The target is a bacterial DUF5675 domain-containing protein.

Target sequence: MFIYLQRFNESEHDTLGLLFIDDLFWAFTLEDENRIKKLSGETRIPEGTYQIKLRTEGRLHERYKKRFPKMHQGMLHLQDVPGFEWIYIHIGNDEDDTAGCILVGDVVSTNIEEPGRLMKSSLAYQRIYSVITQAMERGEEVWIGVDE

Starting binder sequence: QNDDFGPFSREFREDVAEMKRLLRRVMARSLEEGTGEAEEAMRRIIEERMTPREAAEYLERLLA

Backbone model:
């Protein structure tokens, strides 16, 4: 399975993107702003191609296990991100929720004058999570390409 | 150098690039006019399950 993240607008606050799975548009994304030097919790990840695996430990894993006891099998963890260790695709609404991660939503505001905001993030996440984990259950590797 | 992202065709990536270009224009107009047009357009694209090409055609009609 291949996921394509096309970043389409960046500001001093954050980065908005378009998420595609197998050539279909699935969600909007929100990430931290682009920075030349990494600032912890304030920097988007580099462009590149990363494998996604399930991570079954940590605070987010335990939180999501409680929130989605029937669905959750582990966090969607991006592998081998240069300079970053704990990058996930997860639920959130704005730059304060991301900490370098990729947030997903079905509705997004513009991010030019104000920080961007995602809505319907839980619905978008659950839909994407289902498709990704079904591919993993079939024995498929899941990869995300992040493009600017 | 070719920035190839696996199985994604050149045609797919060109359609996404056009969608991106047109979406940025709708965002600029929405900001200039002080409207929610960009947010509504983005909402429709998701709700109607548009392909990149369908989304670009929709956005082009908005800008016409």
């Amino acid at each position: 399975m291949f996921i394509y993240l096309q970043r389409f607008n960046e500001s001093e606050h954050d980065t908005l993107g378009l998420l595609f799975i197998d050539d279909l548009f699935w969600a909007f994304t929100l990430e931290d702003e682009n920075r030349i030097k990494k600032l912890s919790g304030e920097t988007r990840i580099p462009e590149g191609t990363y494998q996604i695996k399930l991570r079954t430990e940590g605070r987010l894993h335990e939180r999501y296990k409680k929130r989605f006891p029937k669905m959750h099998q582990g966090m969607l963890h991006l592998q081998d991100v240069p300079g970053f260790e704990w990058i996930y695709i997860h639920i959130g609404n704005d730059e304060d929720d991301t900490a370098g991660c990729i947030l997903v939503g079905d509705v997004v505001s513009t991010n030019i004058e104000e920080p961007g905001r995602l809505m319907k993030s839980s619905l978008a996440y659950q839909r994407i999570y289902s498709v990704i984990t079904q591919a993993m259950e079939r024995g498929e590797e899941v990869w995300i390409g992040v493009d600017e | 150098q070719n920035d190839d992202f696996g199985p994604f065709s050149r045609e797919f990536r060109e359609d996404v690039a056009e969608m991106k270009r047109l979406l940025r224009r709708v965002m600029a107009r929405s900001l200039e006019e002080g409207t929610g047009e960009a947010e509504e357009a983005m909402r429709r694209i998701i709700e109607e399950r548009m392909t990149p090409r369908e989304a670009a055609e929709y956005l082009e009609r908005l800008l016409a």

All structures and outcomes here come from model predictions, and none has been measured in an experiment.

## Candidate 1: position 50

Changing binder methionine 50 to glutamine leaves predicted affinity about the same. Met50, in a loop, only grazes target Phe25. Gln50 forms a backbone-to-backbone hydrogen bond with it, which needs no particular side chain, while binder Arg24 loses its hydrogen bond to target Asn9. The starting design remains the baseline.

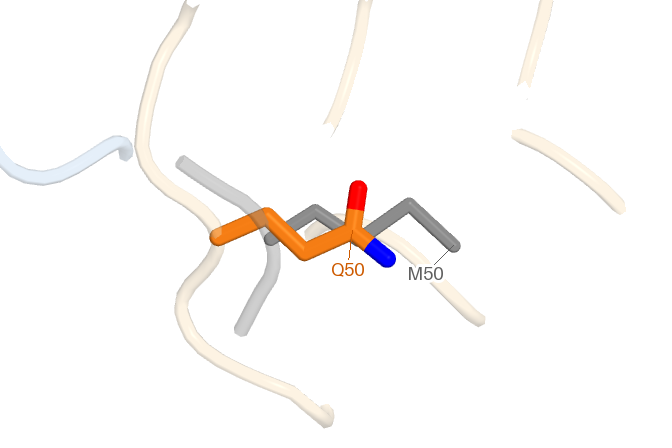
Methionine 50 to glutamine, with the old side chain gray and the new one orange; target residues, blue in these close-ups, are too distant to appear here. These views use one predicted model apiece and draw its polar contacts as dashes; some don't hold up in repeat predictions, and the text doesn't count them.

## Candidate 2: position 27

With methionine 27 to asparagine, in the binder's first helix, predicted affinity decreases. Met27 reaches target Phe8, Asn9 and Thr110, whereas Asn27 keeps only Thr110. A short, polar side chain probably cannot replace methionine's flexible, hydrophobic reach toward the aromatic ring. Met27 stays.

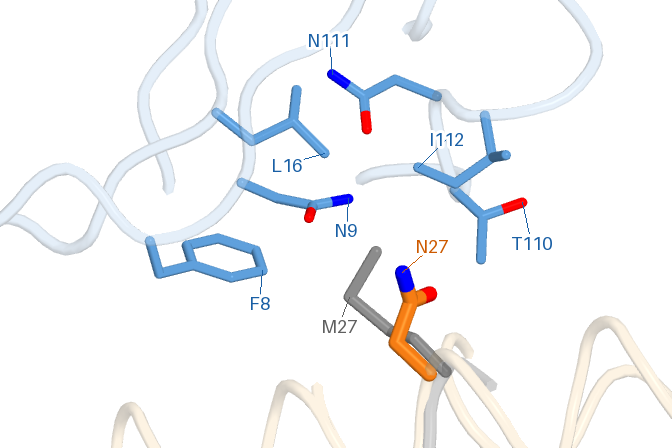
Methionine 27 to asparagine, with target Phe8, Asn9 and Thr110.

## Candidate 3: position 12

Editing phenylalanine 12 to lysine gives a design that underperforms in silico. Binder Phe12, in the first helix, rests against target Tyr4, Phe20 and Asp23. Lys12 touches only Asp23, and binder Glu39 also loses its hydrogen bond to the backbone of target Thr110. A positive charge beside aspartate looks attractive, but apparently does not repay the lost aromatic packing. The edit is dropped.

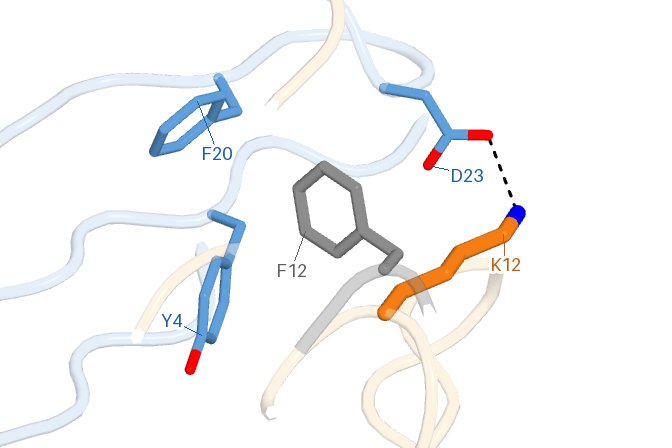
Phenylalanine 12 to lysine, with target Tyr4, Phe20 and Asp23.

## Candidate 4: position 8

Binder phenylalanine 8 to tryptophan makes no real difference to predicted affinity. This loop residue lies against target Phe2, Ile3 and Tyr4, and the larger ring adds Gly145. However, binder Phe5 loses contact with target Tyr4, Gly145 and Val146, so tryptophan may simply take over surface that a neighbor already covered. The baseline keeps Phe8.

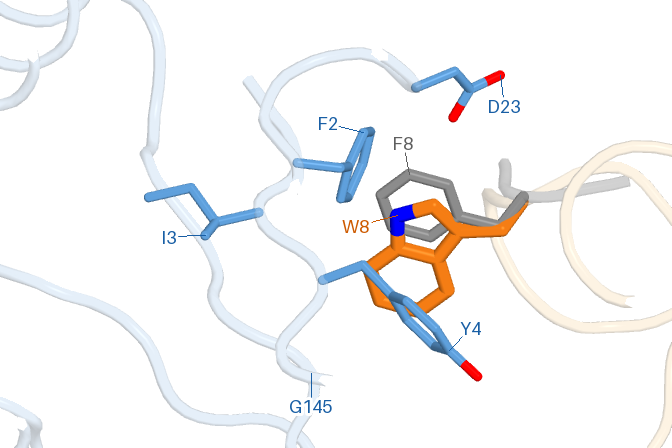
Phenylalanine 8 to tryptophan, with target Phe2, Ile3, Tyr4 and Gly145.

## Candidate 5: positions 12 and 39

This candidate combines phenylalanine 12 to methionine with glutamate 39 to glutamine, and its predicted affinity is lower. Binder Met12 retains target Phe20 and Asp23 but misses Tyr4. In the second helix, Gln39 touches target Val107, giving up glutamate's contact with Ser109 and its hydrogen bond to the Thr110 backbone. Losing Tyr4 echoes the lysine result, though either edit could be responsible. Neither is kept.

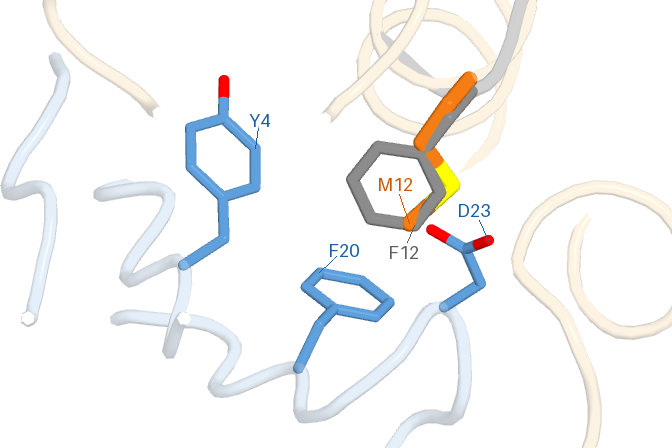
Phenylalanine 12 to methionine, with target Tyr4, Phe20 and Asp23.

## Candidate 6: position 20

After lysine 20 to histidine, the design is expected to be a weaker binder. From the first helix, Lys20 contacts target Gln6 and Phe8 and hydrogen bonds to the backbones of Arg7 and Glu148. His20 engages only Phe8, touching it and bonding to its backbone, while binder Arg24 loses its own bond to that backbone. The shorter ring may both lack reach and displace a neighbor. Lys20 stays.

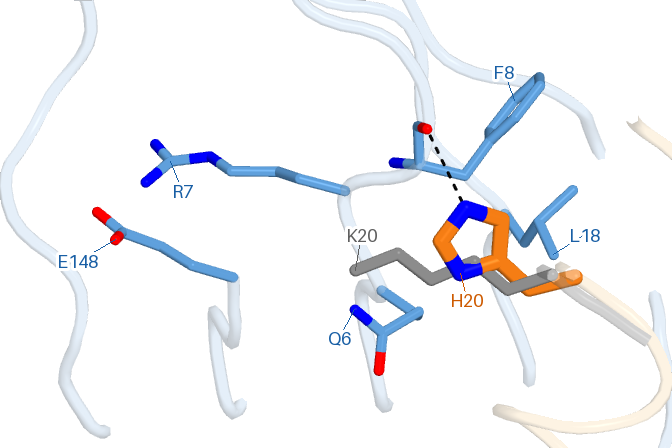
Lysine 20 to histidine, with target Gln6, Arg7, Phe8 and Glu148.

## Candidate 7: positions 42 and 49

Pairing methionine 42 to glutamine with arginine 49 to histidine produces a large predicted gain. Binder Met42, in the second helix, touches target Phe28 and Val108. Gln42 keeps Phe28, adds Val107 and hydrogen bonds to the Val108 backbone, something an amide does far better than methionine.

In the following loop, binder Arg49 sits close to target Arg127, placing two positive charges together. His49 instead lies against target Trp26 and hydrogen bonds to the Phe25 backbone, and binder Met50 gains a backbone bond to Phe25 too. Relief of repulsion and the new bonds plausibly outweigh the loss of binder Lys20's bonds to target Arg7 and Glu148. The credit cannot be divided between the edits, and both enter the baseline.

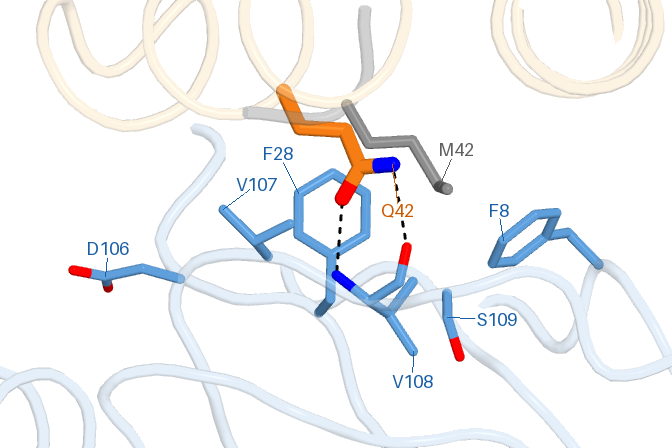
Methionine 42 to glutamine, with target Phe28, Val107 and Val108.

## Candidate 8: position 5

Predicted affinity is essentially unchanged by phenylalanine 5 to tryptophan. In the binder's opening loop, both rings meet target Tyr4, Gly145, Val146 and Asp147. The added bulk seems to fit without finding any new partner, and the edit is not adopted.

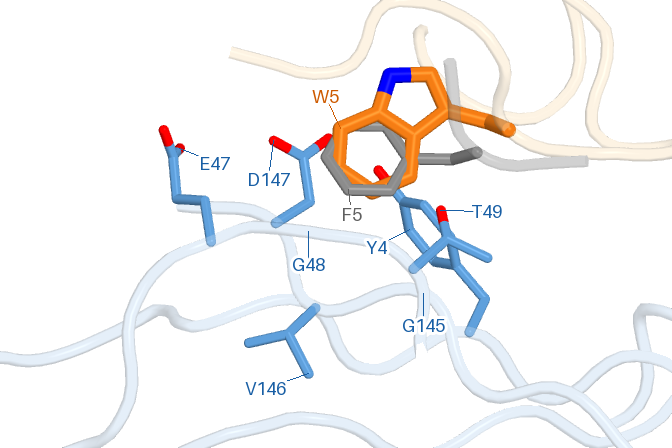
Phenylalanine 5 to tryptophan, with target Tyr4, Gly145, Val146 and Asp147.

## Candidate 9: position 5

With phenylalanine 5 to valine, predicted affinity increases. Val5 touches the same target residues as the ring, but the surrounding loop gains backbone hydrogen bonds, from binder Asn2 to target Asp147 and from binder Gly6 to target Thr49. A compact, branched side chain may let the main chain settle against the target in a way neither aromatic allows. Val5 joins the baseline.

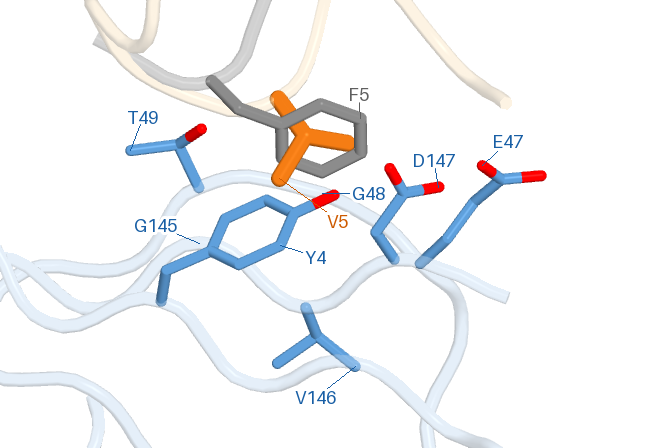
Phenylalanine 5 to valine, with target Tyr4, Thr49, Gly145, Val146 and Asp147.

## Candidate 10: positions 1 and 12

Glutamine 1 to methionine, together with phenylalanine 12 to tryptophan, brings a predicted loss. The binder's first residue trades a faint contact with target Asp147 for one with Gly145. Trp12 keeps target Tyr4, Phe20 and Asp23 and adds a hydrogen bond to Asp23.

The cost may lie in the opening loop, where binder Val5 loses target Val146 and Asp147, and binder Gly6 loses its bond to target Thr49. Either edit could disturb that loop, and both are discarded.

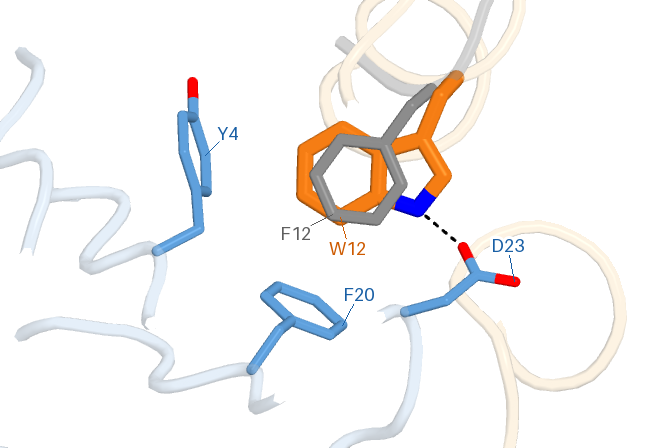
Phenylalanine 12 to tryptophan, with target Tyr4, Phe20 and Asp23.

## Candidate 11: position 16

When binder valine 16 changes to glutamate, predicted affinity decreases sharply. Both side chains, in the first helix, contact target Tyr4, Gln6 and Phe20, but glutamate brings a charge into a largely aromatic patch, where shedding its water is probably costly. The backbone bonds from binder Asn2 and Gly6 also disappear. Val16 stays.

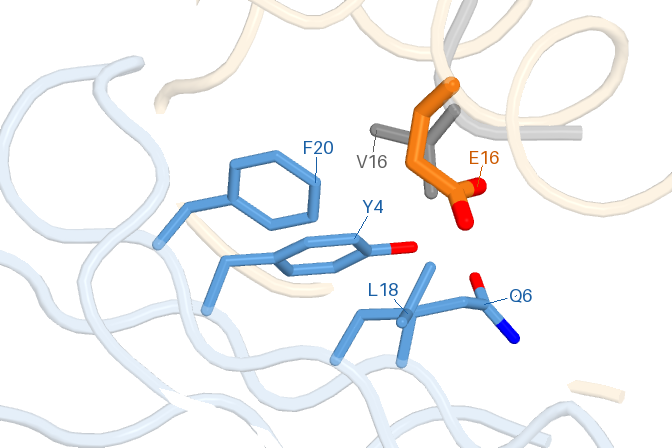
Valine 16 to glutamate, with target Tyr4, Gln6 and Phe20.

## Candidate 12: position 46

The design with isoleucine 46 to threonine outperforms the baseline in silico. Ile46, in the binder's second helix, touches target Phe25, Phe28 and Asp106. Thr46 gives up Phe28 but hydrogen bonds to the Asp106 backbone. Threonine keeps a branched shape while offering a hydroxyl, which likely suits this mix of aromatic surface and accessible backbone. Farther away, binder Asp4 gains a backbone bond to target Thr49, and binder Val5 and Glu39 reach target Gly48 and Met119, respectively. Thr46 is carried forward.

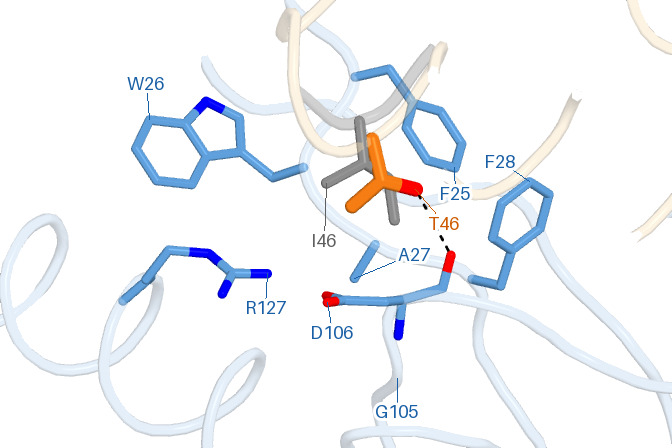
Isoleucine 46 to threonine, with target Phe25, Phe28 and Asp106.

## Candidate 13: position 42

Predicted affinity is lower with glutamine 42 to serine. Binder Ser42 still touches target Phe28 and Val107, but the hydrogen bond to the Val108 backbone is gone, and binder Leu23 loses contact with target Phe28. Serine is polar, yet probably too short to bridge the gap. The baseline keeps Gln42.

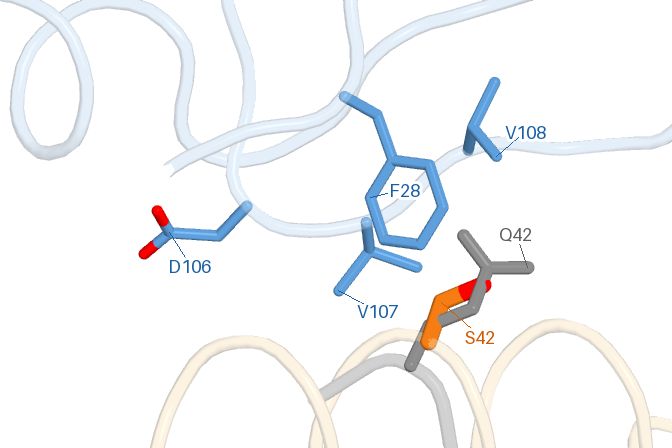
Glutamine 42 to serine, with target Phe28, Val107 and Val108.

## Candidate 14: position 42

For glutamine 42 to arginine, the result is a large predicted loss. Binder Arg42 keeps target Phe28 and Val107, but bonds to the backbone of Asp106 in place of Val108. Elsewhere, binder Met19, Met27 and Glu39 lose target Leu18, Thr110 and Met119, respectively. The long, charged side chain may unsettle both helices. Taken with serine, this suggests that glutamine's size and bonding geometry matter, so it stays.

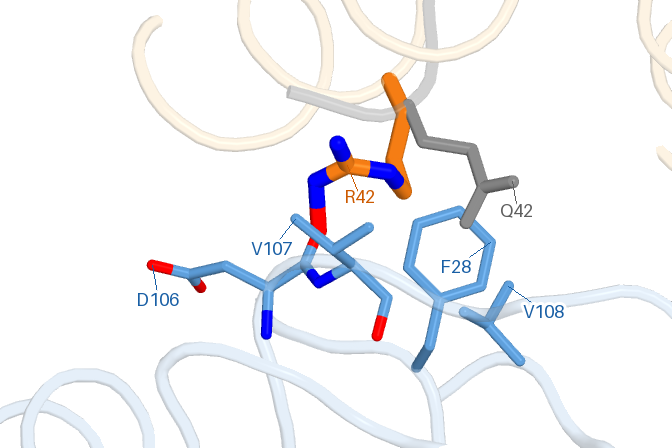
Glutamine 42 to arginine, with target Phe28, Asp106, Val107 and Val108.

## Candidate 15: positions 1 and 13

Combining glutamine 1 to methionine with arginine 13 to leucine leaves predicted affinity roughly level. Binder Met1 finds no lasting partner. In the first helix, Leu13 settles against target Tyr4, which Arg13 only brushes, while binder Val5 loses target Gly48. Both edited positions appear peripheral, and neither edit is kept.

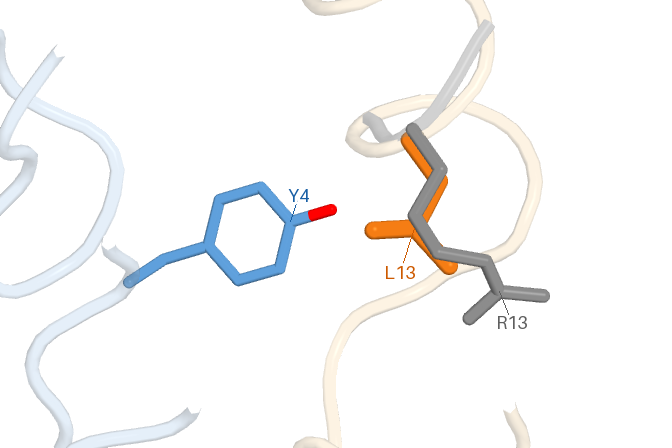
Arginine 13 to leucine, with target Tyr4.

## Candidate 16: position 13

Arginine 13 to lysine performs on a par with the baseline in silico. As with leucine, the new side chain makes firmer contact with target Tyr4, and binder Val5 loses target Gly48. Position 13 seems to accept either a charged or a hydrophobic residue. The baseline is unchanged.

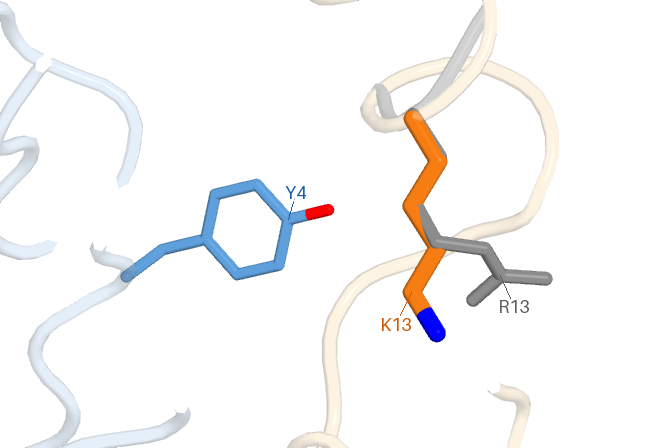
Arginine 13 to lysine, with target Tyr4.

## Candidate 17: position 39

Shortening glutamate 39 to aspartate yields no clear predicted gain or loss. Binder Asp39 keeps the negative charge and the contact with target Val107 but no longer reaches Met119, suggesting that this contact contributes little. Glu39 stays.

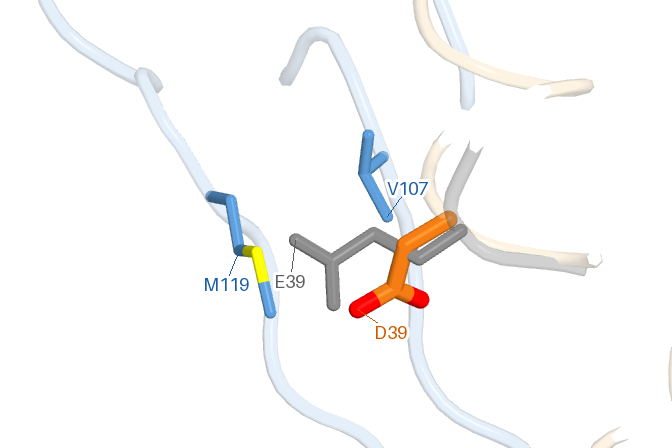
Glutamate 39 to aspartate, with target Val107 and Met119.

## The final design and what the predictions favor

The best design overall is candidate 12, which carries phenylalanine 5 to valine, methionine 42 to glutamine, isoleucine 46 to threonine and arginine 49 to histidine. Its interface is confidently modelled, and its predicted affinity is much higher than that of the starting design.

Final binder sequence: QNDDVGPFSREFREDVAEMKRLLRRVMARSLEEGTGEAEEAQRRITEEHMTPREAAEYLERLLA

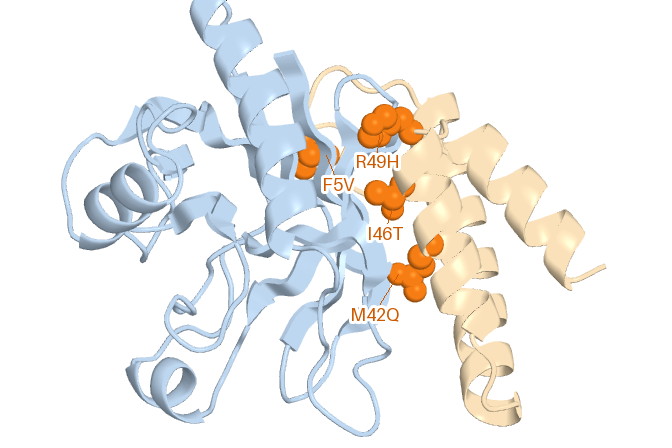
The final complex, with the target pale blue, the binder pale orange and the side chains that differ from the start as orange spheres.

Along the binder's first helix, the predictions favor hydrophobic side chains facing the target's aromatic residues: Phe12 and Val16 against target Tyr4 and Phe20, and Met27 against target Phe8, with the long Lys20 preferred over histidine. In the opening loop, either aromatic tried at position 8 serves against target Phe2, while position 5 does best with a compact valine, alongside backbone bonds to target Thr49 and Asp147.

In and just after the second helix, they favor uncharged polar side chains sized to reach the target's backbone: Gln42 to Val108, Thr46 to Asp106 and His49 to Phe25, the last tested only together with Gln42. Position 13 and the length of the acid at 39 seem to matter little.

The predictions argue against a charge at binder position 12 or 16, a short polar residue at 27, serine or arginine at 42, and probably a positive charge beside target Arg127. They also suggest that a new contact is worth little if it costs neighboring binder residues theirs.